Designing a nanobody against thioredoxin

Target, a thioredoxin from Alphaproteobacteria: MSNLVSISDSDFEVQAIRSDLPVLLDFTASWCAPCKALLPALEDVAAAVAGRGRILKIDVDDNPDLAKRFEVRGVPTLILMKDGEVKERLMGQHSRGKLLAKFEQYIEEAN

Starting nanobody: DVQLQASGGGSVQAGGSLRLSCVASQNVDKFLGIGWYRQVPGSQRERVALIFLKFILYAGSVEGRFTISRDNAKNSIYLQMNNLKPEDSAVYYCRAERLTTYWGQGTQVTVSS

Modelled complex:
């Protein structure tokens, strides 16, 4: 059971672009075994940054235009955004510690 | 590679208007985001106006006074700056985002009291 919010093109502006918090976009797909394997780490990071950052799932089959505009070429692809700017692009598997460290970097920058 | 050329800066009295232009070397519809930033010496660059996908964002300090627009046929974006204040004085940069970030050369805006 995932605590991560799934979003689509229709709510992307409010949830990601106009967010006052850094946002990590998880471009994913239902057929993607590495994406499912990454979920526990993403859930741990989401809990660790709660109130200071957000993680949002974007299914590439449900949202092909967003995936195309972000030039997502494979899943999982993680994109960290802050204030309407892309700050990091991470492809493939990453440890919980690395993801948390990346996120914390931009939370502190926002102060 | 993407090249951005900003122009339209100058000196104007407070209350006046200026229009900045930024011409890109490729179609501006291809960018994830494209917009204007400004910087006063000794400070960090701040976002002024941004077109991200189909959405438009403004800094609170310029909302209602500045308008960003896009002309795809001319590969250009513009910043119409009305009711200028001395605190708007800065070097203005256009910025584009696709896979990487591209910056134009700055154009100086000076608003005198």
């Amino acid at each position: 059971m995932s605590n991560l919010v799934s979003i689509s093109d229709s709510d992307f502006e409010v949830q990601a672009i106009r967010s006052d918090l850094p946002v990590l976009l998880d471009f994913t797909a239902s057929w993607c075994a590495p994406c499912k394997a990454l979920l526990p780490a993403l859930e741990d990071v989401a809990a660790a940054v709660a109130g200071r950052g957000r993680i949002l799932k974007i299914d590439v089959d449900d949202n092909p235009d967003l995936a195309k505009r972000f030039e997502v070429r494979g899943v999982p692809t993680l994109i960290l955004m802050k204030d309407g700017e892309v700050k990091e692009r991470l492809m493939g598997q990453h440890s919980r510690g690395k993801l948390l460290a990346k996120f914390e970097q931009y939370i502190e920058e926002a102060n | 590679d993407v090249q951005l050329q900003a122009s339209g800066g100058g000196s104007v009295q407070a209350g006046g208007s200026l229009r900045l232009s930024c011409v890109a070397s490729q179609n501006v519809d291809k960018f994830l985001g494209i917009g204007w930033y400004r910087q006063v010496p000794g400070s960090q660059r701040e976002r002024v106006a941004l077109i991200f996908l189909k959405f438009i964002l403004y800094a609170g300090s310029v909302e209602g006074r500045f308008t960003i627009s896009r002309d795809n046929a001319k590969n250009s974006i513009y910043l119409q700056m009305n009711n200028l204040k001395p605190e708007d004085s800065a070097v203005y940069y256009c910025r584009a985002e696709r896979l990487t970030t591209y910056w134009g050369q700055g154009t100086q805006v000076t608003v005198s009291s």

The site on the target comprises the helix residues F12, E13, I17, R18, L66, R69 and F70, the strand residues M81, E85, V86 and R89, and the loop residues E71, D83 and G84. Numbering runs sequentially along each chain, without an antibody scheme. All structures and binding outcomes here are computed, with no experiment behind them.

Each step makes one or more replacements in the nanobody and is compared with the running best. At first that is the starting design, which the model cannot place reliably on the target.

1. What does F52→Y, in the CDR2 loop, do? The variant is expected to be a weaker binder. The replacement adds a hydroxyl to an aromatic ring, but neither version has a dependable placement, so contacts cannot explain the difference. The starting design stays.

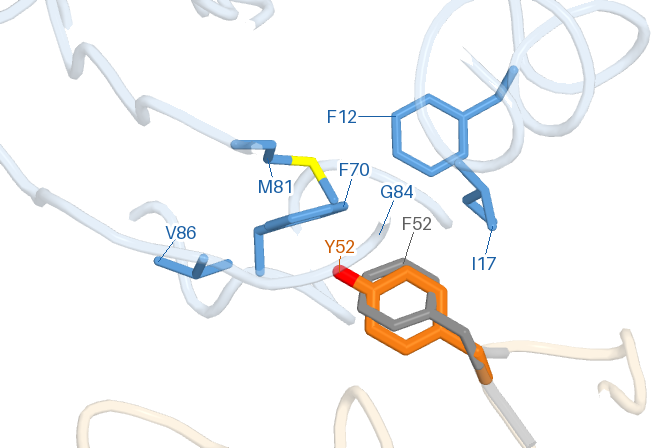
F52→Y near target F12, I17, F70, M81 and V86, with the old side chain gray, the new one orange and target residues blue. In every panel, a dashed line is a polar contact in that particular model; a bond that most other predictions lack is treated as absent in the text.

2. What happens when K54→E reverses a charge in CDR2? A stronger binder is expected, and this becomes the running best. The nanobody now settles into a defined position, with E54 forming a salt bridge to the target's R69. A lysine would probably be repelled by that arginine, whereas glutamate complements it.

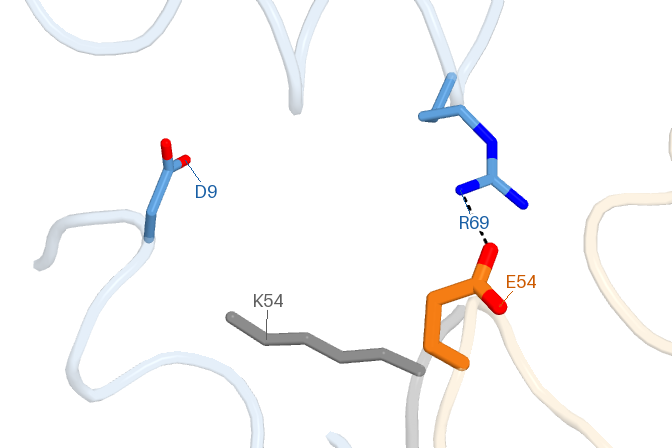
K54→E with target D9 and R69.

3. How does L53→F, next door, fare? It is expected to be a weaker binder and is set aside. L53 rests against the target's F12 and R69, and with phenylalanine the placement becomes uncertain. Both side chains are hydrophobic, so the likely difficulty is the size and flat shape of the ring.

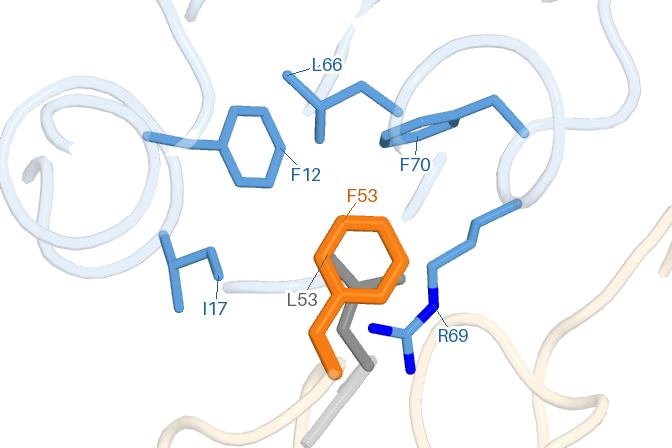
L53→F among target F12, I17, L66, R69 and F70.

4. What about L32→Y, in CDR1? The prediction is a much weaker binder, so leucine stays. L32 lies against the target's F70, while the tyrosine variant has no reliable position. A longer side chain with a polar tip may fit poorly against this hydrophobic partner.

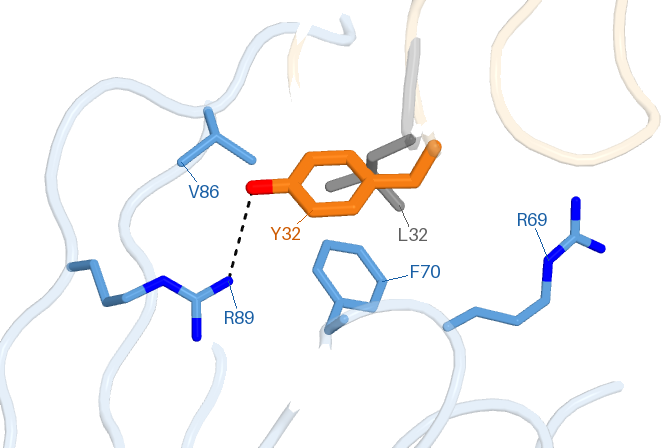
L32→Y near target R69, F70, V86 and R89.

5. What comes of pairing L53→R in CDR2 with L99→F in CDR3? The pair is expected to make a much weaker binder and is dropped. Beforehand, L53 touches the target's F12 and R69 and L99 touches its E71; afterwards the model finds no convincing arrangement. Arginine would bring positive charge close to R69, but either replacement could be responsible.

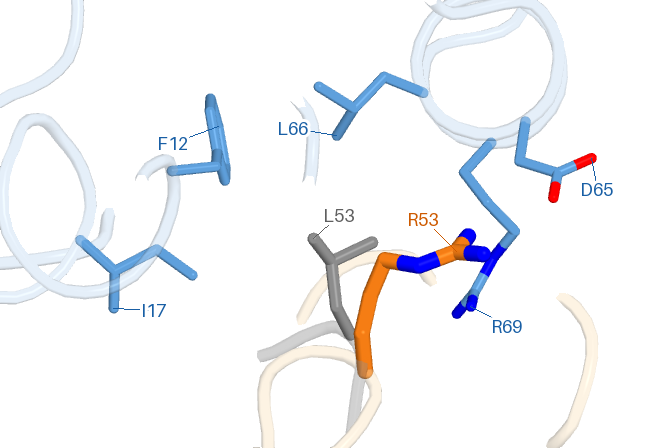
L53→R laid onto the earlier design's pose, with target F12, I17, L66 and R69.

6. And L50→Y with Y58→D, both in CDR2? This design is expected to be a much stronger binder, and both replacements carry forward. L50 lay against the target's G84, yet neither new residue holds a consistent contact, and Y58 had none. Elsewhere, the nanobody's R47 gains a salt bridge to target E85, and L99 a backbone hydrogen bond to target R89. Its F52 leaves target G84, and its L57 leaves target R18. The nanobody seems to reseat itself, though neither replacement can be credited alone.

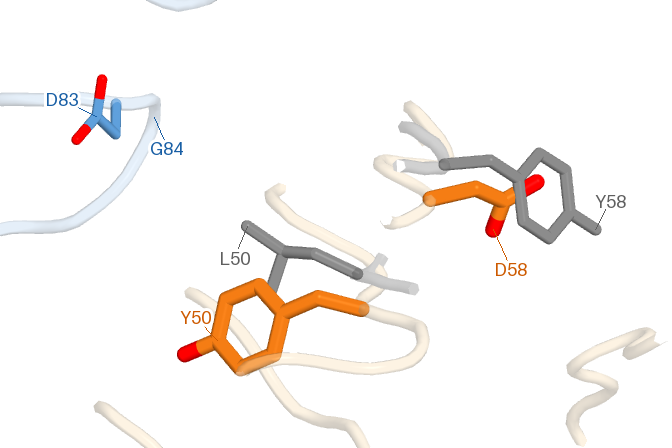
L50→Y and Y58→D, with target D83 and G84.

7. Where do F52→D and L53→F lead together? They give what is expected to be a much weaker binder, and neither is kept. In the running best, F52 sits among the target's I17, F70, M81 and V86, with L53 against F12 and R69. The variant cannot be placed with confidence. Burying a carboxylate in that hydrophobic patch should be costly, but L53→F was already unfavorable alone.

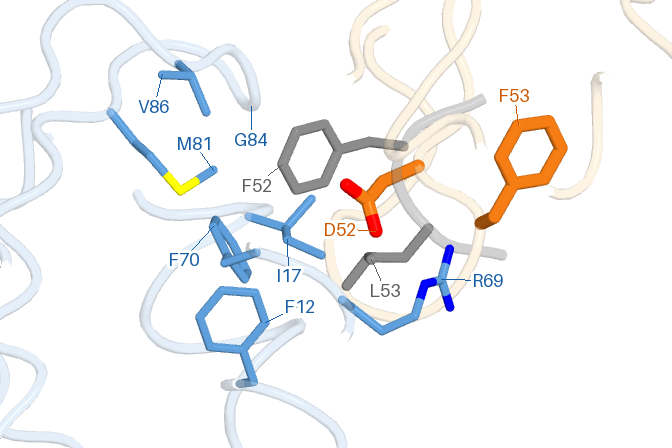
F52→D and L53→F laid onto the earlier design's pose, with target F12, I17, R69, F70, M81 and V86.

8. What is the effect of G33→S, in CDR1? The result is expected to be a stronger binder and takes over as the running best. Neither glycine nor serine touches the target consistently. However, the nanobody's Y50 now lies against target G84 and E85 and hydrogen-bonds to the G84 backbone, while its R95 loses a salt bridge to E85. Serine may act indirectly, by steadying the backbone or nudging Y50 into place.

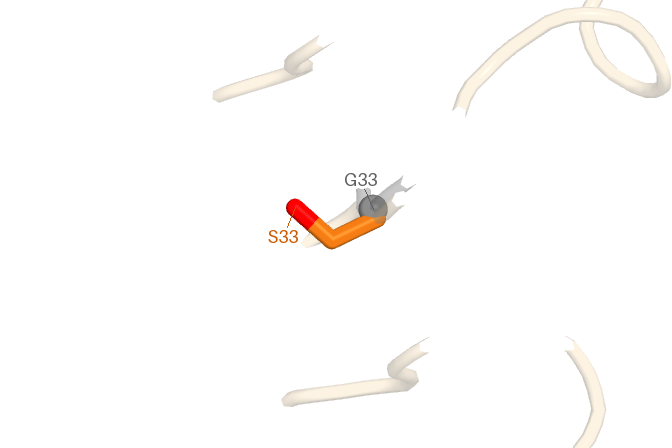
G33→S, with no target residue close enough to draw.

9. How is E54→F received? A much weaker binder is expected, so glutamate remains. The salt bridge to the target's R69 goes, along with any trustworthy placement. An aromatic ring can stack on arginine, but here that apparently cannot stand in for a negative charge.

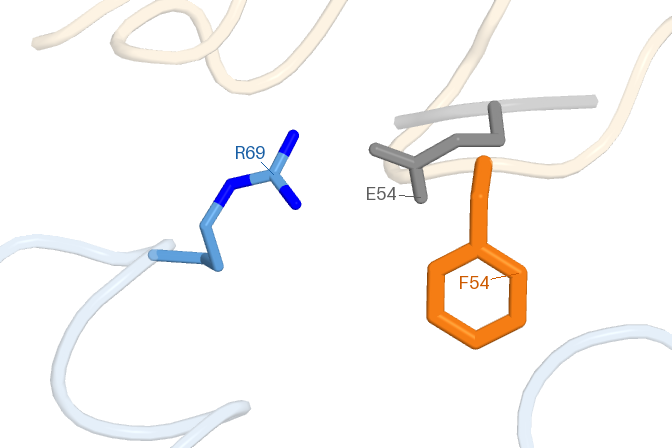
E54→F beside target R69.

10. What follows from D29→Q in CDR1 with I56→Y in CDR2? The variant is expected to be about as strong a binder as the running best, which stays. Residue 29 only grazes the target's R69 in either form, and residue 56 keeps its backbone hydrogen bond to the target's R18. Neither side chain appears to do much at the interface, which would explain the tolerance.

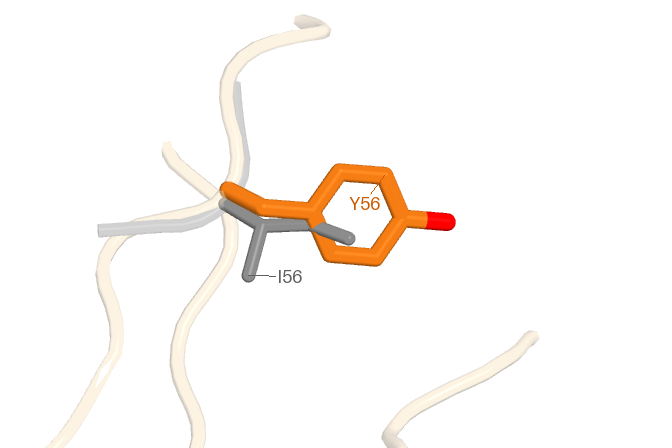
I56→Y, with no target residue near enough to show.

11. What do F52→V and F55→Y do in CDR2? Together they are expected to give a much weaker binder, and both are discarded. V52 still reaches the target's I17 but loses F70, M81 and V86. Y55 lies against target E13 and I17 just as F55 did, and the nanobody's Y50 stops resting on target G84. The contacts suggest that valine underfills the hydrophobic patch, although the two replacements are not separated.

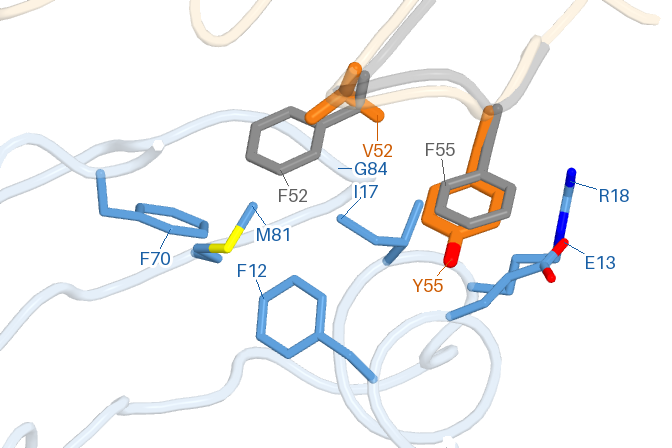
F52→V and F55→Y, with target E13, I17, F70, M81 and G84.

12. Suppose F52→Y and E54→Y are combined? The expectation is a much weaker binder, and the running best stands. The model no longer settles on a position. One replacement brings a hydroxyl to the target's hydrophobic I17, F70, M81 and V86, and the other removes the charge paired with its R69. Steps 1 and 9 suggest that both could contribute.

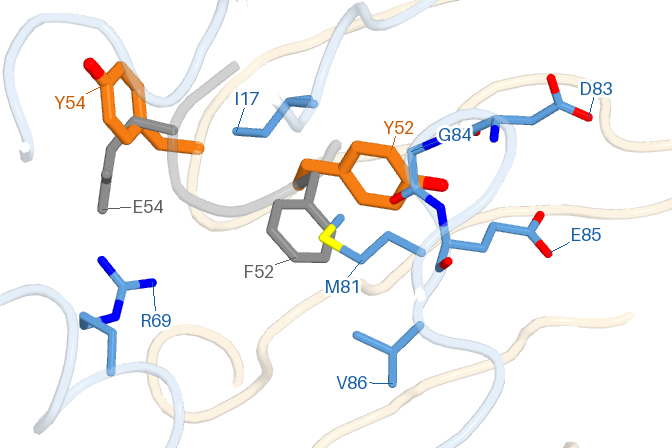
F52→Y and E54→Y laid onto the earlier design's pose, with target I17, R69, M81 and V86.

13. How does Y50→R do? It is expected to be a much weaker binder, so tyrosine stays. Arginine hydrogen-bonds to the backbone of the target's D83 and G84 but lacks the ring's packing against G84 and E85. The nanobody's R47 loses its hydrogen bond to the target's D83 backbone, and L99 its bond to target R89, while F52 shifts from target V86 to G84. The new hydrogen bonds seem a poor trade for these losses.

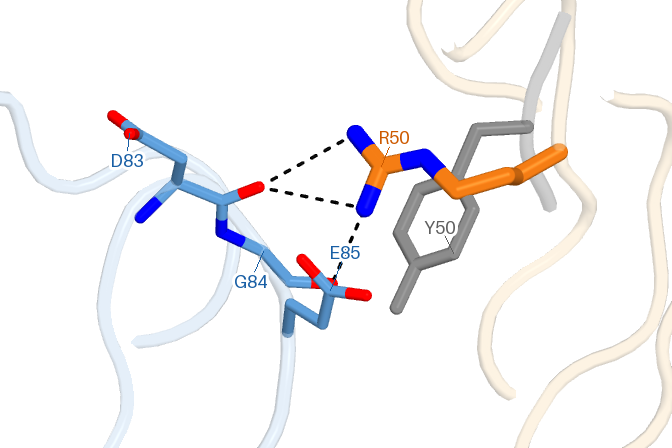
Y50→R with target D83, G84 and E85.

14. What of D29→W together with Y50→N? A weaker binder is predicted, and the pair is not kept. W29 merely brushes the target's R69, as aspartate did, and N50 hardly reaches its G84. The nanobody's F52, L57 and L99 gain packing against target G84, R18 and R89 respectively, but the R47 salt bridge to target E85 and the L99 hydrogen bond to R89 disappear. The shorter residue 50 is the likelier cause, though it is not tested alone.

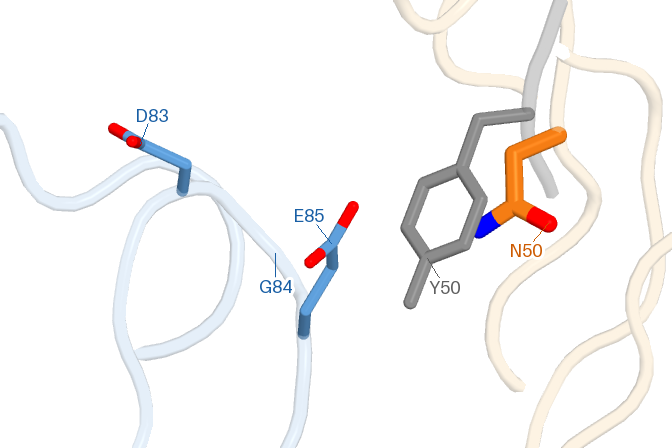
Y50→N with target D83, G84 and E85.

15. What does L32→N change? The design is expected to be a much weaker binder and goes no further. Leucine's contact with the target's F70 gives way to an uncertain placement. Asparagine is close to leucine in size but polar, which suggests that this position needs hydrophobic character.

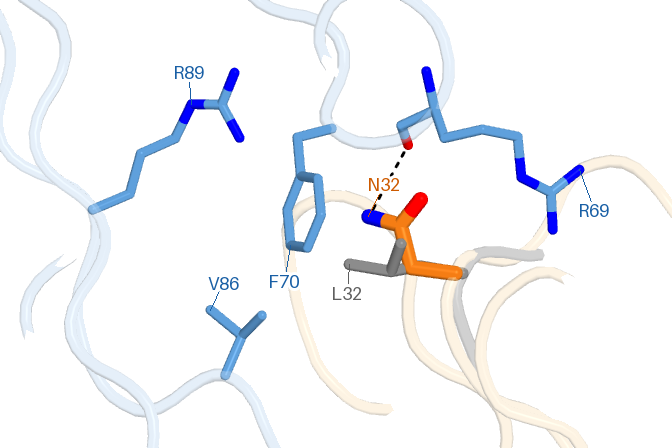
L32→N near target R69, F70, V86 and R89.

16. How does F52→W turn out? Here a much weaker binder is expected, and phenylalanine is retained. The tryptophan variant has no dependable position on the target. Its double ring is probably too large for the space that F52 fills among the target's I17, F70, M81 and V86.

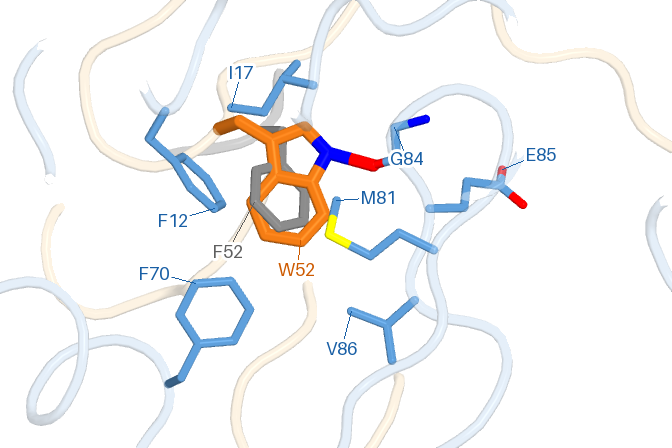
F52→W among target F12, I17, F70, M81 and V86.

17. What does L57→I, a swap of isomers in CDR2, bring? It is expected to be a weaker binder, leaving the running best unchanged. Both side chains lie against the target's I17, so the contacts do not account for the result. Isoleucine branches closer to the backbone, which might alter the local fit.

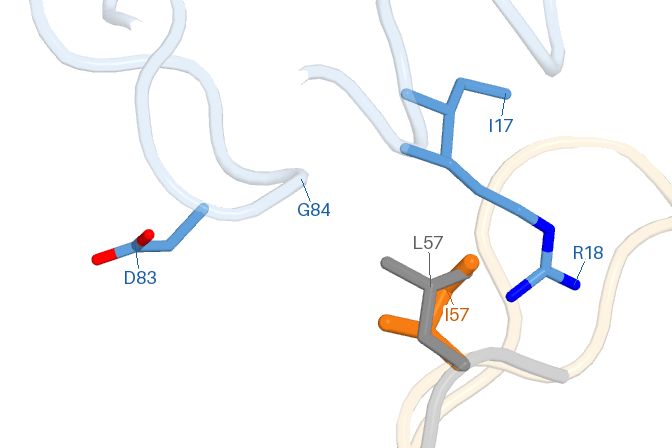
L57→I with target I17, R18, D83 and G84.

18. What happens with Y50→F and L99→Y? The combination is expected to be a weaker binder and is left behind. Y99 keeps leucine's contacts, adds a backbone hydrogen bond to the target's E71, and spreads onto its R73 and R89. F50 stays against target E85 but loses both the packing and the hydrogen bond at G84, which the nanobody's F52 now touches. The missing hydroxyl may outweigh the added contacts, but the effect of Y99 alone is unknown.

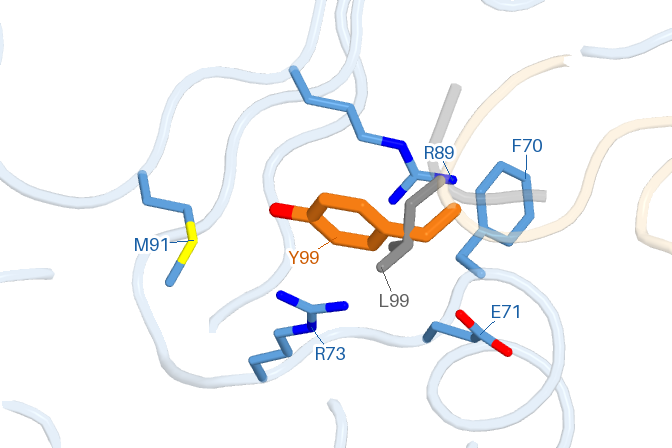
L99→Y with target F70, E71, R73, R89 and M91.

19. How do L32→F and Y50→V fare together? They are expected to make a much weaker binder, and neither is adopted. F32 keeps the target's F70 and adds V86, while V50 only skims its G84. The nanobody's S33 hydrogen-bonds to the target's G84 backbone, and F52 reaches G84 and E85. Against that, R47 loses its salt bridge to target E85, R98 its backbone hydrogen bond to target R89, and L99 its contact with target E71. Either replacement could drive this rearrangement.

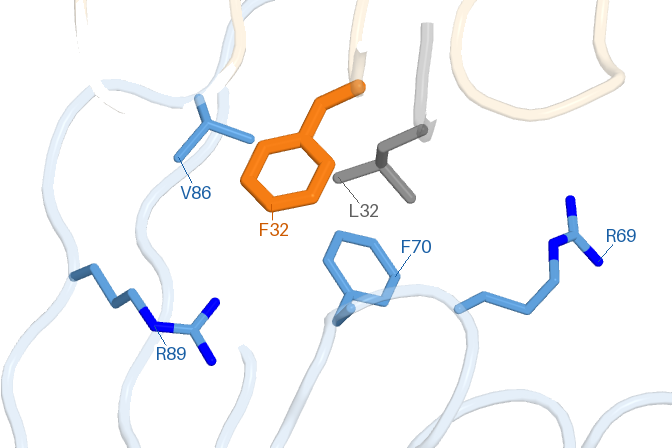
L32→F near target R69, F70, V86 and R89.

The best design overall comes from step 8 and carries G33→S, L50→Y, K54→E and Y58→D. It has a confidently modelled interface and is expected to be a much stronger binder than the start.

Final nanobody: DVQLQASGGGSVQAGGSLRLSCVASQNVDKFLSIGWYRQVPGSQRERVAYIFLEFILDAGSVEGRFTISRDNAKNSIYLQMNNLKPEDSAVYYCRAERLTTYWGQGTQVTVSS

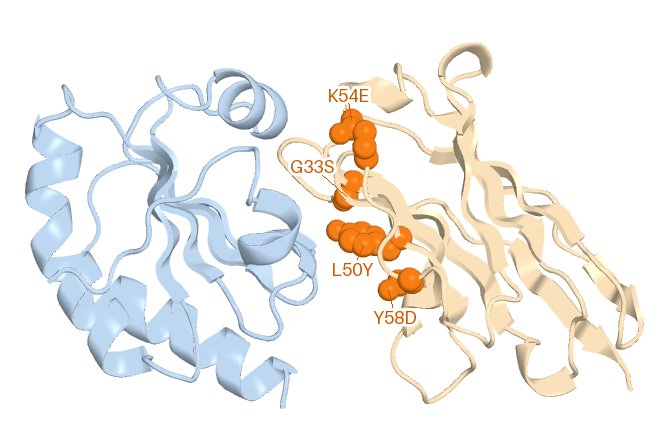
The whole final complex, with the target pale blue, the nanobody pale orange and the side chains that differ from the start as orange spheres.

What does this target want? The predictions favor a closely fitted hydrophobic center, supplied mostly by CDR2. The nanobody's F52 fills the patch formed by target I17, F70, M81 and V86. Around it, L53 meets target F12 and R69, L32 meets F70, F55 meets E13 and I17, and L57 meets I17.

Around that center, the predictions favor a negative charge at nanobody position 54, facing target R69, and tyrosine at 50, with its ring against target G84 and E85 and a hydrogen bond to the G84 backbone. Serine at 33 seems to support this indirectly, while D58 is never tested apart from Y50.

Other modelled contacts come from side chains that are never replaced. The framework's Y37 and R47 engage target E85, and in CDR3, E97 rests on target V86 and R98 pairs with target E71. Backbone hydrogen bonds link R98 and L99 to target R89, and I56 to target R18.

The predictions argue against larger or polar side chains at nanobody positions 32, 52 and 53, a positive or aromatic residue at 54, isoleucine at 57, and giving up the tyrosine at 50. Positions 29 and 56 appear more forgiving.